# Shaping a nanobody against an IS3 family transposase

The target, an IS3 family transposase from Streptomyces (possibly a single domain): MSAICRFIHAEKANYPVTLLCRAMKTARSTYYSWMAGREAREARRQADKALPHEITVIHLASRKNYGVPRVTAALRRQGRVVNHKRVTRIMREHRIAGNSRRTGRRSLTKADTKAAPSPD

The starting binder, a 125-residue nanobody: QVQLQESGGGTVQPGGSLKLSCSAAPEIFSGAYIIGWFRQAPGQEREFVAGIFLLFGPTYYADSVKGRFTISRDNAMNAVYLQMNSVKAEDTAVYYCAAIYVGSSYGPGGLPAYWGQGTQVTVSS

Computed backbone of the complex, before any changes:
Amino acid sequence: MSAICRFIHAEKANYPVTLLCRAMKTARSTYYSWMAGREAREARRQADKALPHEITVIHLASRKNYGVPRVTAALRRQGRVVNHKRVTRIMREHRIAGNSRRTGRRSLTKADTKAAPSPD
Amino acid sequence: QVQLQESGGGTVQPGGSLKLSCSAAPEIFSGAYIIGWFRQAPGQEREFVAGIFLLFGPTYYADSVKGRFTISRDNAMNAVYLQMNSVKAEDTAVYYCAAIYVGSSYGPGGLPAYWGQGTQVTVSS
């Protein structure tokens, strides 16, 4: 079915969609439903490309305190369909880490100045 | 070169309201995923205030401003606004508009790639 719709879409510059649909024995509604799905897939693709930036913004909004669980929760409150493992991977790739008392208390002498401490 | 312009800064009394604007050429807004507001008080690092995703619209706020500030956009004017209500002395800062694009390099801590020049907001009695 999507191969038929892709063909119709490719040829619509040369022939009316009604003719293409009749020749391919496909309902016009099937083609237009497929076209609406294209727009949704493109929107999803763009949202997926934006996800690392969105995670970064959520982290900054928390003053760098949110780790994976809170970032995931914030994304879900905004309607994103994400899982914990995907958020973990993206945060590791971008070197984003939440603030925790164990992490802050385990700092070494000179290396401690490189940590992203809480404002306190 | 920076192509974002902030406006609307000034002096406001505690509890008052102020509206900041960030405008840019259409190609800046058409290509950006996120427009955000940051602020910097003297002796402090820049901190995130609010952000809006231009493609699909979610907004995010720092906890310190949540419920008091509202970010919005005007696609026809290629502008993003920060409505500041119930302002407090700690809101005194230079406010910067910033844009983030897909594939932009982040500095340490994920800072945006493009910044405006800043507009001063002073909350004083």

The site is a mostly helical surface where the target's nonpolar Ala50, Val57, Ile58 and Leu60 lie among its polar Gln46, His53, Glu54 and Gln78. The binder meets it with its three CDR loops and part of its framework. Numbering is sequential along each chain, not by an antibody scheme.

All structures and binding effects here come from computation, not experiment. Each design makes substitutions in the parent, the best binder so far, and is compared with it.

## Tyrosine 60 to leucine

Q: In CDR2, Tyr60 hydrogen-bonds to target Glu54 and packs against it and target Val57, Ile58 and Gln78. Is leucine likely to improve, impair or maintain binding?

A: It likely impairs it, and the parent stays. No reliable pose emerges. Leucine keeps a nonpolar surface but lacks the hydroxyl and broad ring, which probably both matter on this mixed patch.

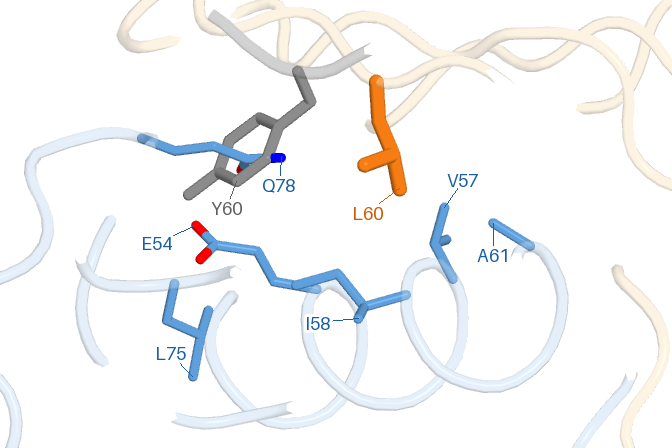
Tyrosine 60 to leucine near target Glu54, Val57, Ile58 and Gln78, with the old side chain gray, the new orange and target residues blue. Only one of the repeated predictions is pictured each time, with dashes for its possible hydrogen bonds; the description keeps to bonds found in a majority of the models.

## Isoleucine 34 to tyrosine, phenylalanine 53 to arginine, isoleucine 100 to serine

Q: Ile34 (CDR1), Phe53 (CDR2) and Ile100 (CDR3) all touch target His53. The first also reaches target Val57, the second target Glu54. Would this trio be a predicted gain or loss?

A: A loss, so it is dropped. The binder cannot be placed confidently. Altering three neighbors of the histidine may disrupt the fit, but no single substitution can be blamed.

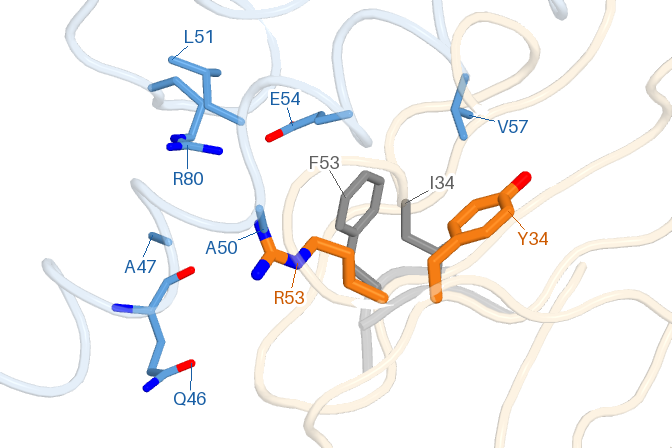
Phenylalanine 53 to arginine and isoleucine 34 to tyrosine, overlaid on the parent's pose near target Ala50, Glu54 and Val57.

## Isoleucine 35 to methionine, isoleucine 100 to arginine, serine 105 to tyrosine

Q: Ile100 rests on target His53, while Ile35 (CDR1) and Ser105 (CDR3) make no lasting target contact. What is the expected effect on binding?

A: Negative. The pose is uncertain and the parent stands. Like serine before it, arginine makes position 100 polar, which may cost useful packing, though neither is tested alone.

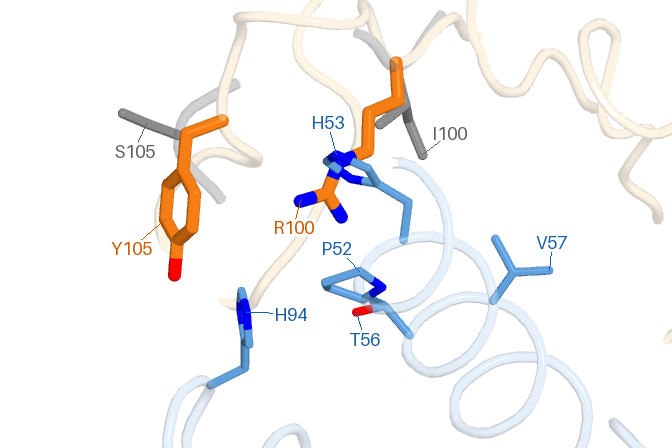
Isoleucine 100 to arginine and serine 105 to tyrosine, overlaid on the parent's pose near target His53, Thr56 and Val57.

## Phenylalanine 53 to glutamine, glycine 109 to aspartate

Q: Phe53 lies against target His53 and Glu54, and Gly109 in CDR3 grazes target Thr56. With this pair, is the binder predicted to hold on more firmly?

A: Yes, more firmly, and this becomes the parent. The binder's Gln53 hydrogen-bonds to target Glu54, its Asp109 forms a backbone hydrogen bond with target Lys64, and its Leu111 now meets target Leu60. An amide plausibly suits a carboxylate better than a phenyl ring does, but either substitution could account for the gain.

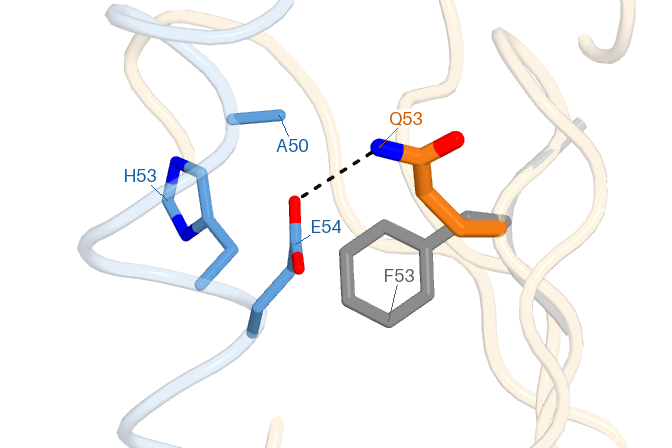
Phenylalanine 53 to glutamine beside target Ala50, His53 and Glu54.

## Isoleucine 34 to tyrosine, phenylalanine 56 to asparagine, glycine 110 to threonine

Q: Ile34 now touches target His53, Glu54 and Val57, and Phe56 (CDR2) touches target Ala47. Gly110 (CDR3) brushes target Thr56, Leu60 and Lys64. Should these substitutions improve, impair or maintain predicted binding?

A: They likely impair it greatly and are discarded. No dependable pose appears. Added bulk at 34 or 110 could crowd the interface, but the effects cannot be separated.

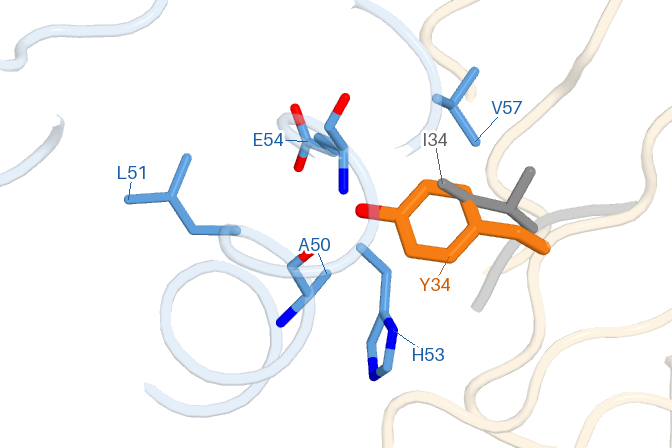
Isoleucine 34 to tyrosine, overlaid on the parent's pose near target His53, Glu54 and Val57.

## Isoleucine 34 to tyrosine

Q: Ile34 still sits against target His53, Glu54 and Val57. Would tyrosine alone be a gain or a loss for modelled binding?

A: A large loss, so the parent remains. The complex has no trustworthy arrangement. In this parent, the larger ring apparently cannot be accommodated.

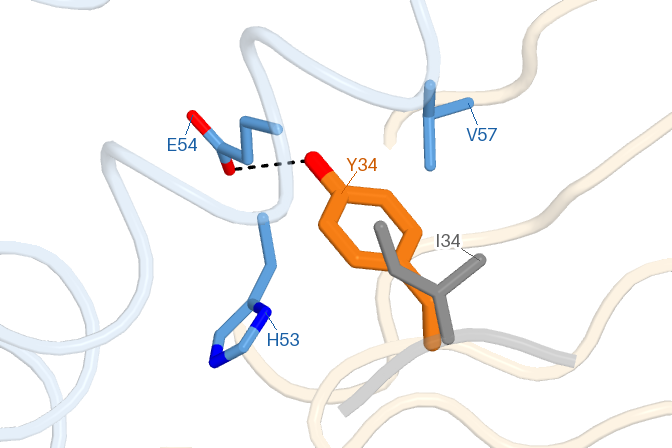
Isoleucine 34 to tyrosine beside target His53, Glu54 and Val57.

## Isoleucine 34 to tyrosine, phenylalanine 56 to glycine, glycine 107 to tyrosine

Q: Ile34 contacts target His53, Glu54 and Val57, Phe56 contacts target Ala47, and Gly107 (CDR3) has no steady partner. What is the predicted effect on binding?

A: Positive, and all three carry forward. The pose shifts, with Tyr34 covering the same target residues as isoleucine. Neither Gly56 nor Tyr107 makes a steady contact. The binder's Ala32, Pro58 and Ile100 gain target Ala50, Glu54 and Val57 respectively, while its Tyr33 loses target Lys49, Ala50 and a hydrogen bond to Gln46.

Since tyrosine 34 fares badly alone, one or both companions must change its prospects. Perhaps removing the ring at 56 lets the binder settle where it fits.

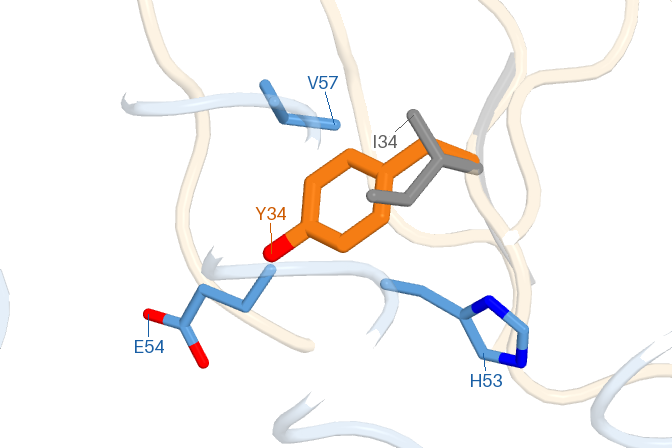
Isoleucine 34 to tyrosine near target His53, Glu54 and Val57, with the old binder overlaid on the new pose.

## Threonine 59 to tyrosine

Q: Thr59 in CDR2 only skims target Gln78. Would tyrosine give a firmer predicted grip?

A: No, a far weaker one, and threonine stays. The binder finds no convincing position. So light a contact does not explain this, though a ring might disturb the neighboring binder residues Pro58 and Tyr60.

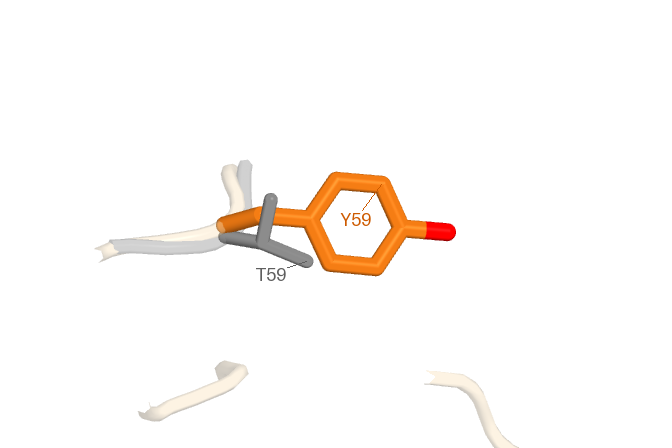
Threonine 59 to tyrosine, overlaid on the parent's pose, with no target residue close enough to draw.

## Tyrosine 106 to glutamine

Q: Tyr106 in CDR3 now leans on target Leu60. Is glutamine likely to improve, impair or maintain binding?

A: It likely maintains it, and the parent is kept. Gln106 has no regular target contact, and binder Ala32 leaves target Ala50. The ring seems dispensable, perhaps because other residues also cover the leucine.

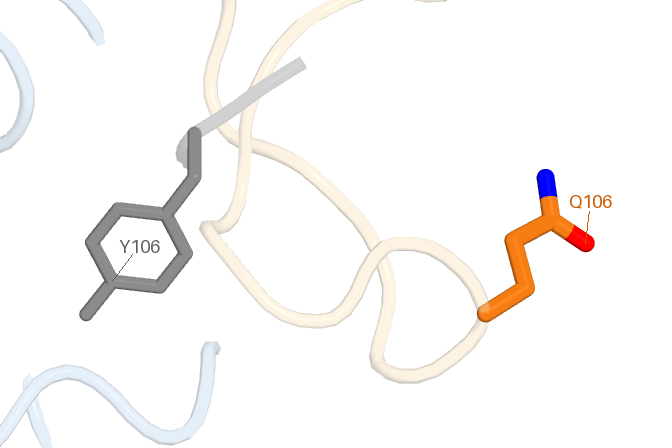
Tyrosine 106 to glutamine, with the old binder overlaid on the new pose and no target residue close enough to draw.

## Proline 58 to threonine, glycine 110 to asparagine

Q: Pro58 in CDR2 packs against target Glu54 and Gln78, while Gly110 makes no consistent contact. Would this pair be a computed gain or loss?

A: A large loss, and neither is kept. The pose is unresolved. Proline restricts a backbone and glycine permits unusual turns, so either substitution could reshape a binding loop.

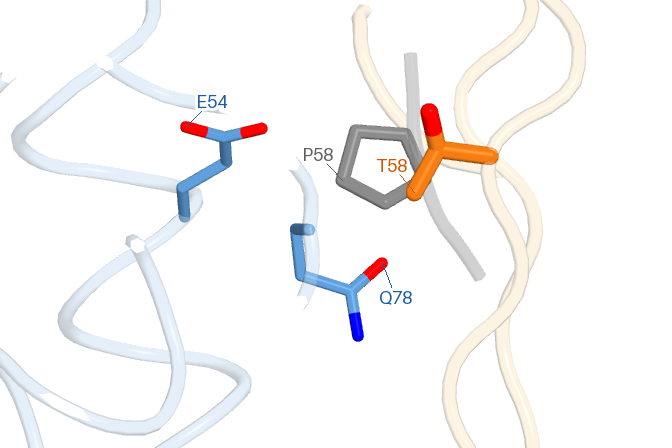
Proline 58 to threonine beside target Glu54 and Gln78.

## Serine 30 to asparagine, glycine 110 to aspartate

Q: Neither Ser30 (CDR1) nor Gly110 steadily touches the target. What is the expected effect of replacing both?

A: Strongly negative, leaving the parent in place. No credible pose forms, and lost contacts cannot explain it. Every replacement of Gly110 accompanies a large predicted loss, suggesting the loop needs glycine there, although other substitutions are always present.

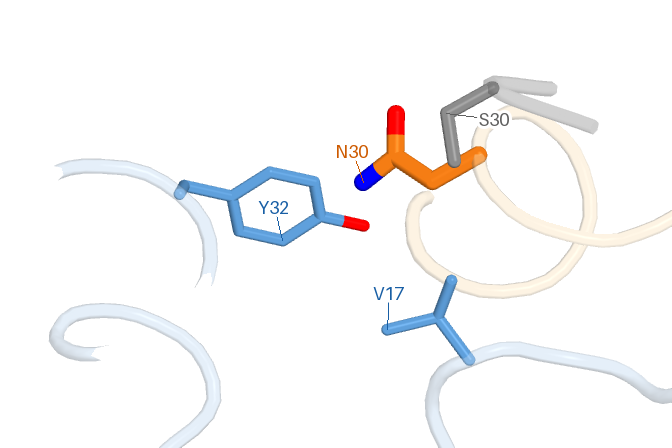
Serine 30 to asparagine, overlaid on the parent's pose near target Val17 and Tyr32.

## Tyrosine 101 to serine

Q: Tyr101 in CDR3 presses against target His53. With serine, is the binder expected to hold more firmly?

A: Yes, and this is the new parent. The pose moves, leaving Ser101 just brushing target Thr56. Binder Tyr33 regains target Lys49 and Ala50, while binder Ala32 loses the alanine and binder Val102 loses a backbone hydrogen bond to target His53. The contacts give no clear explanation, though a smaller residue may ease crowding.

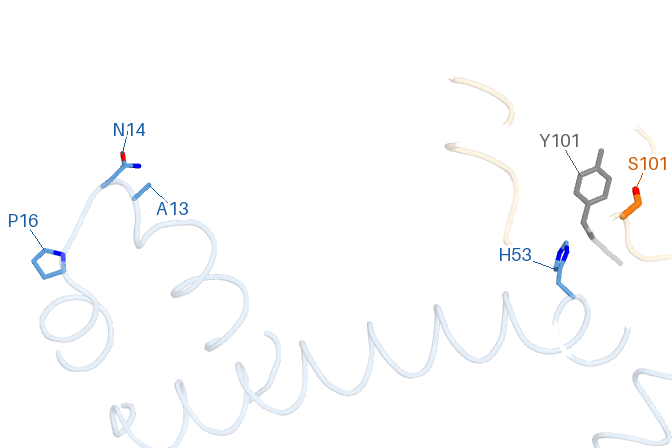
Tyrosine 101 to serine near target Ala13, Asn14, Pro16 and His53.

## Tyrosine 34 to arginine, serine 101 to asparagine

Q: Tyr34 covers target His53, Glu54 and Val57, and Ser101 lightly touches target Thr56. Is this pair likely to improve, impair or maintain binding?

A: It likely impairs it severely and is set aside. The binder's placement is unreliable. Arginine could pair with the glutamate, but its charge may sit poorly against the valine. Asparagine may also contribute.

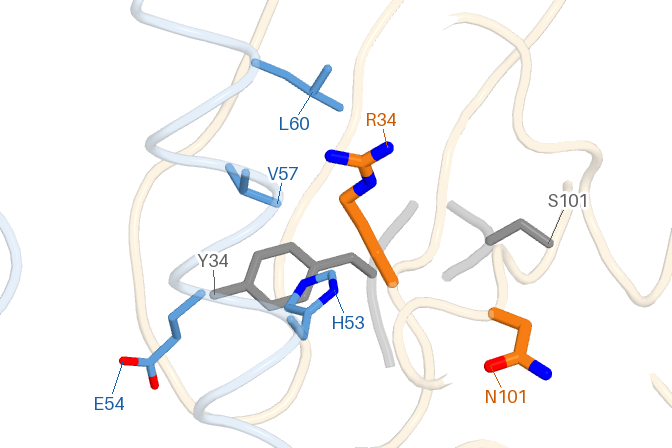
Tyrosine 34 to arginine and serine 101 to asparagine near target His53, Glu54, Val57 and Leu60.

## Tyrosine 33 to phenylalanine

Q: Tyr33 in CDR1 lies along target Lys49, Ala50 and His53. Would phenylalanine be a predicted gain or loss?

A: A loss, so tyrosine stays. Phe33 retains only target His53, although binder Asp109 regains its backbone hydrogen bond with target Lys64. Only a hydroxyl is removed, so that group probably helps seat the ring at this polar edge.

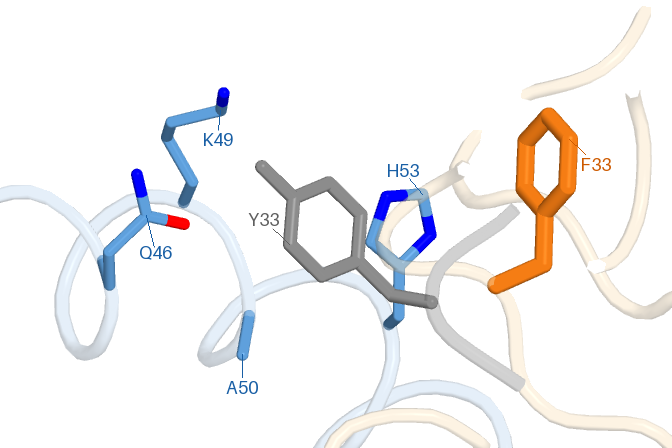
Tyrosine 33 to phenylalanine beside target Gln46, Lys49, Ala50 and His53.

## Proline 108 to aspartate

Q: Pro108 in CDR3 sits against target Leu60. What is aspartate's modelled effect on binding?

A: Neutral, and the parent continues. Asp108 makes no persistent target contact, so proline's packing appears to add little.

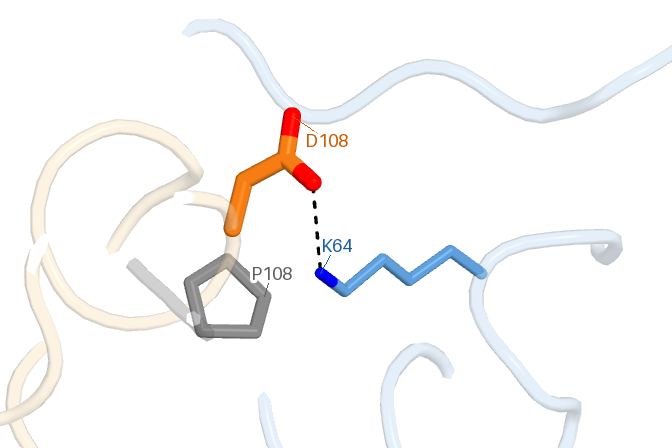
Proline 108 to aspartate near target Lys64, with the old binder overlaid on the new pose.

## Proline 108 to leucine

Q: Pro108 still touches target Leu60. Would leucine give a firmer predicted hold?

A: Yes, firmer, and it joins the parent. Leu108 makes no steady target contact, but the pose shifts. Binder Ile100 reaches target Leu60, and binder Val102 recovers its backbone hydrogen bond to target His53. Binder Ala32 returns to target Ala50 as binder Tyr33 leaves that residue and Lys49. Aspartate brings no gain, so removing proline is not enough. Leucine may favor a better loop shape.

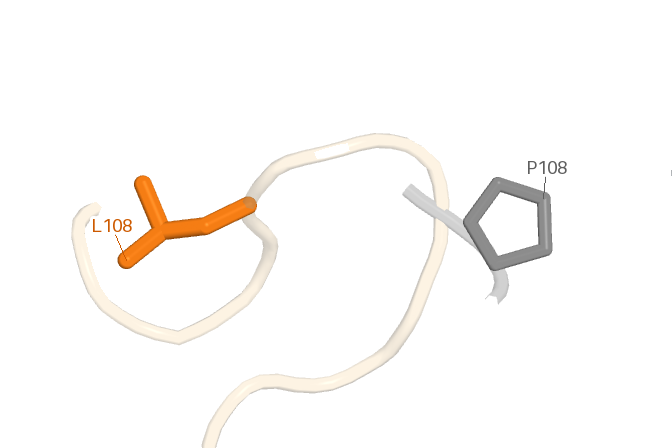
Proline 108 to leucine, with the old binder overlaid on the new pose and no target residue close enough to draw.

## Tyrosine 60 to arginine, glycine 103 to serine, tyrosine 107 to leucine

Q: Tyr60 hydrogen-bonds to target Glu54 and also contacts target Val57, Ile58 and Gln78. In CDR3, Gly103 grazes target His94, and Tyr107 now covers target Thr56 and Leu60. Should this trio improve, impair or maintain predicted binding?

A: It likely impairs it greatly, and the parent stands. No well-defined complex results. Losing Tyr60 is a plausible cause, given the earlier leucine result, but any of the three could contribute.

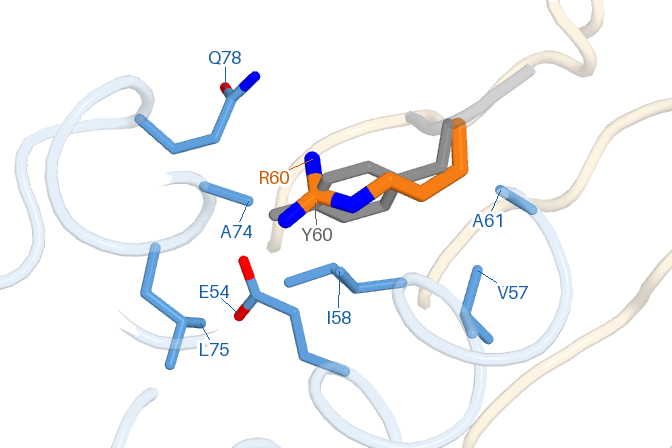
Tyrosine 60 to arginine, overlaid on the parent's pose near target Glu54, Val57, Ile58 and Gln78.

## What this target wants from a binder

The best design is the one made by proline 108 to leucine: QVQLQESGGGTVQPGGSLKLSCSAAPEIFSGAYYIGWFRQAPGQEREFVAGIQLLGGPTYYADSVKGRFTISRDNAMNAVYLQMNSVKAEDTAVYYCAAISVGSSYYLDGLPAYWGQGTQVTVSS

It carries Tyr34, Gln53, Gly56, Ser101, Tyr107, Leu108 and Asp109. Its predicted binding is far better than the starting binder's, with moderate confidence in the modelled interface.

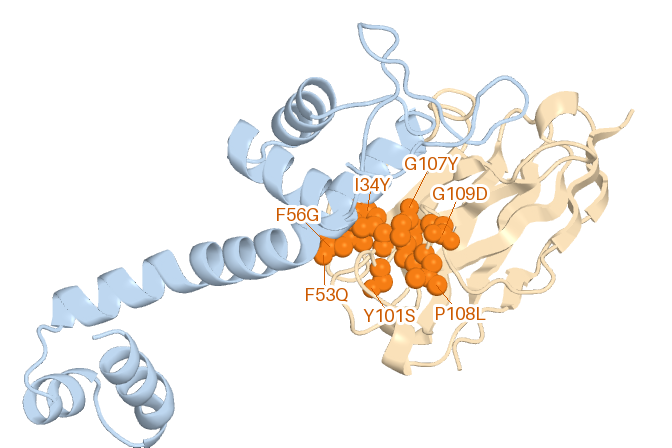
The final complex, with the target pale blue, the binder pale orange and side chains that differ from the start as orange spheres.

The predictions favor aromatic and nonpolar cover along the target helix, with hydrogen bonds to its polar residues. Binder Tyr60 supplies both, bonding to target Glu54 while covering target Val57 and Ile58. At target His53, binder position 33 prefers tyrosine to phenylalanine. Tyrosine at 34 spans target His53, Glu54 and Val57, but is favored only in the company of Gly56 and Tyr107.

Binder Phe38 and Phe48 in the framework, with Ile100 and Tyr107 in CDR3, surround target Leu60. Binder Val102 and Gly110 add backbone hydrogen bonds to target His53 and Lys64 respectively. The predictions also favor small serine at 101 and leucine at 108, probably for how they let the loop sit.

They argue against leucine at binder position 60 and tyrosine at 59. Less certainly, since these appear only in combinations, they discourage arginine at 34, 53 or 60, polar residues at 100, and replacing Pro58 or Gly110.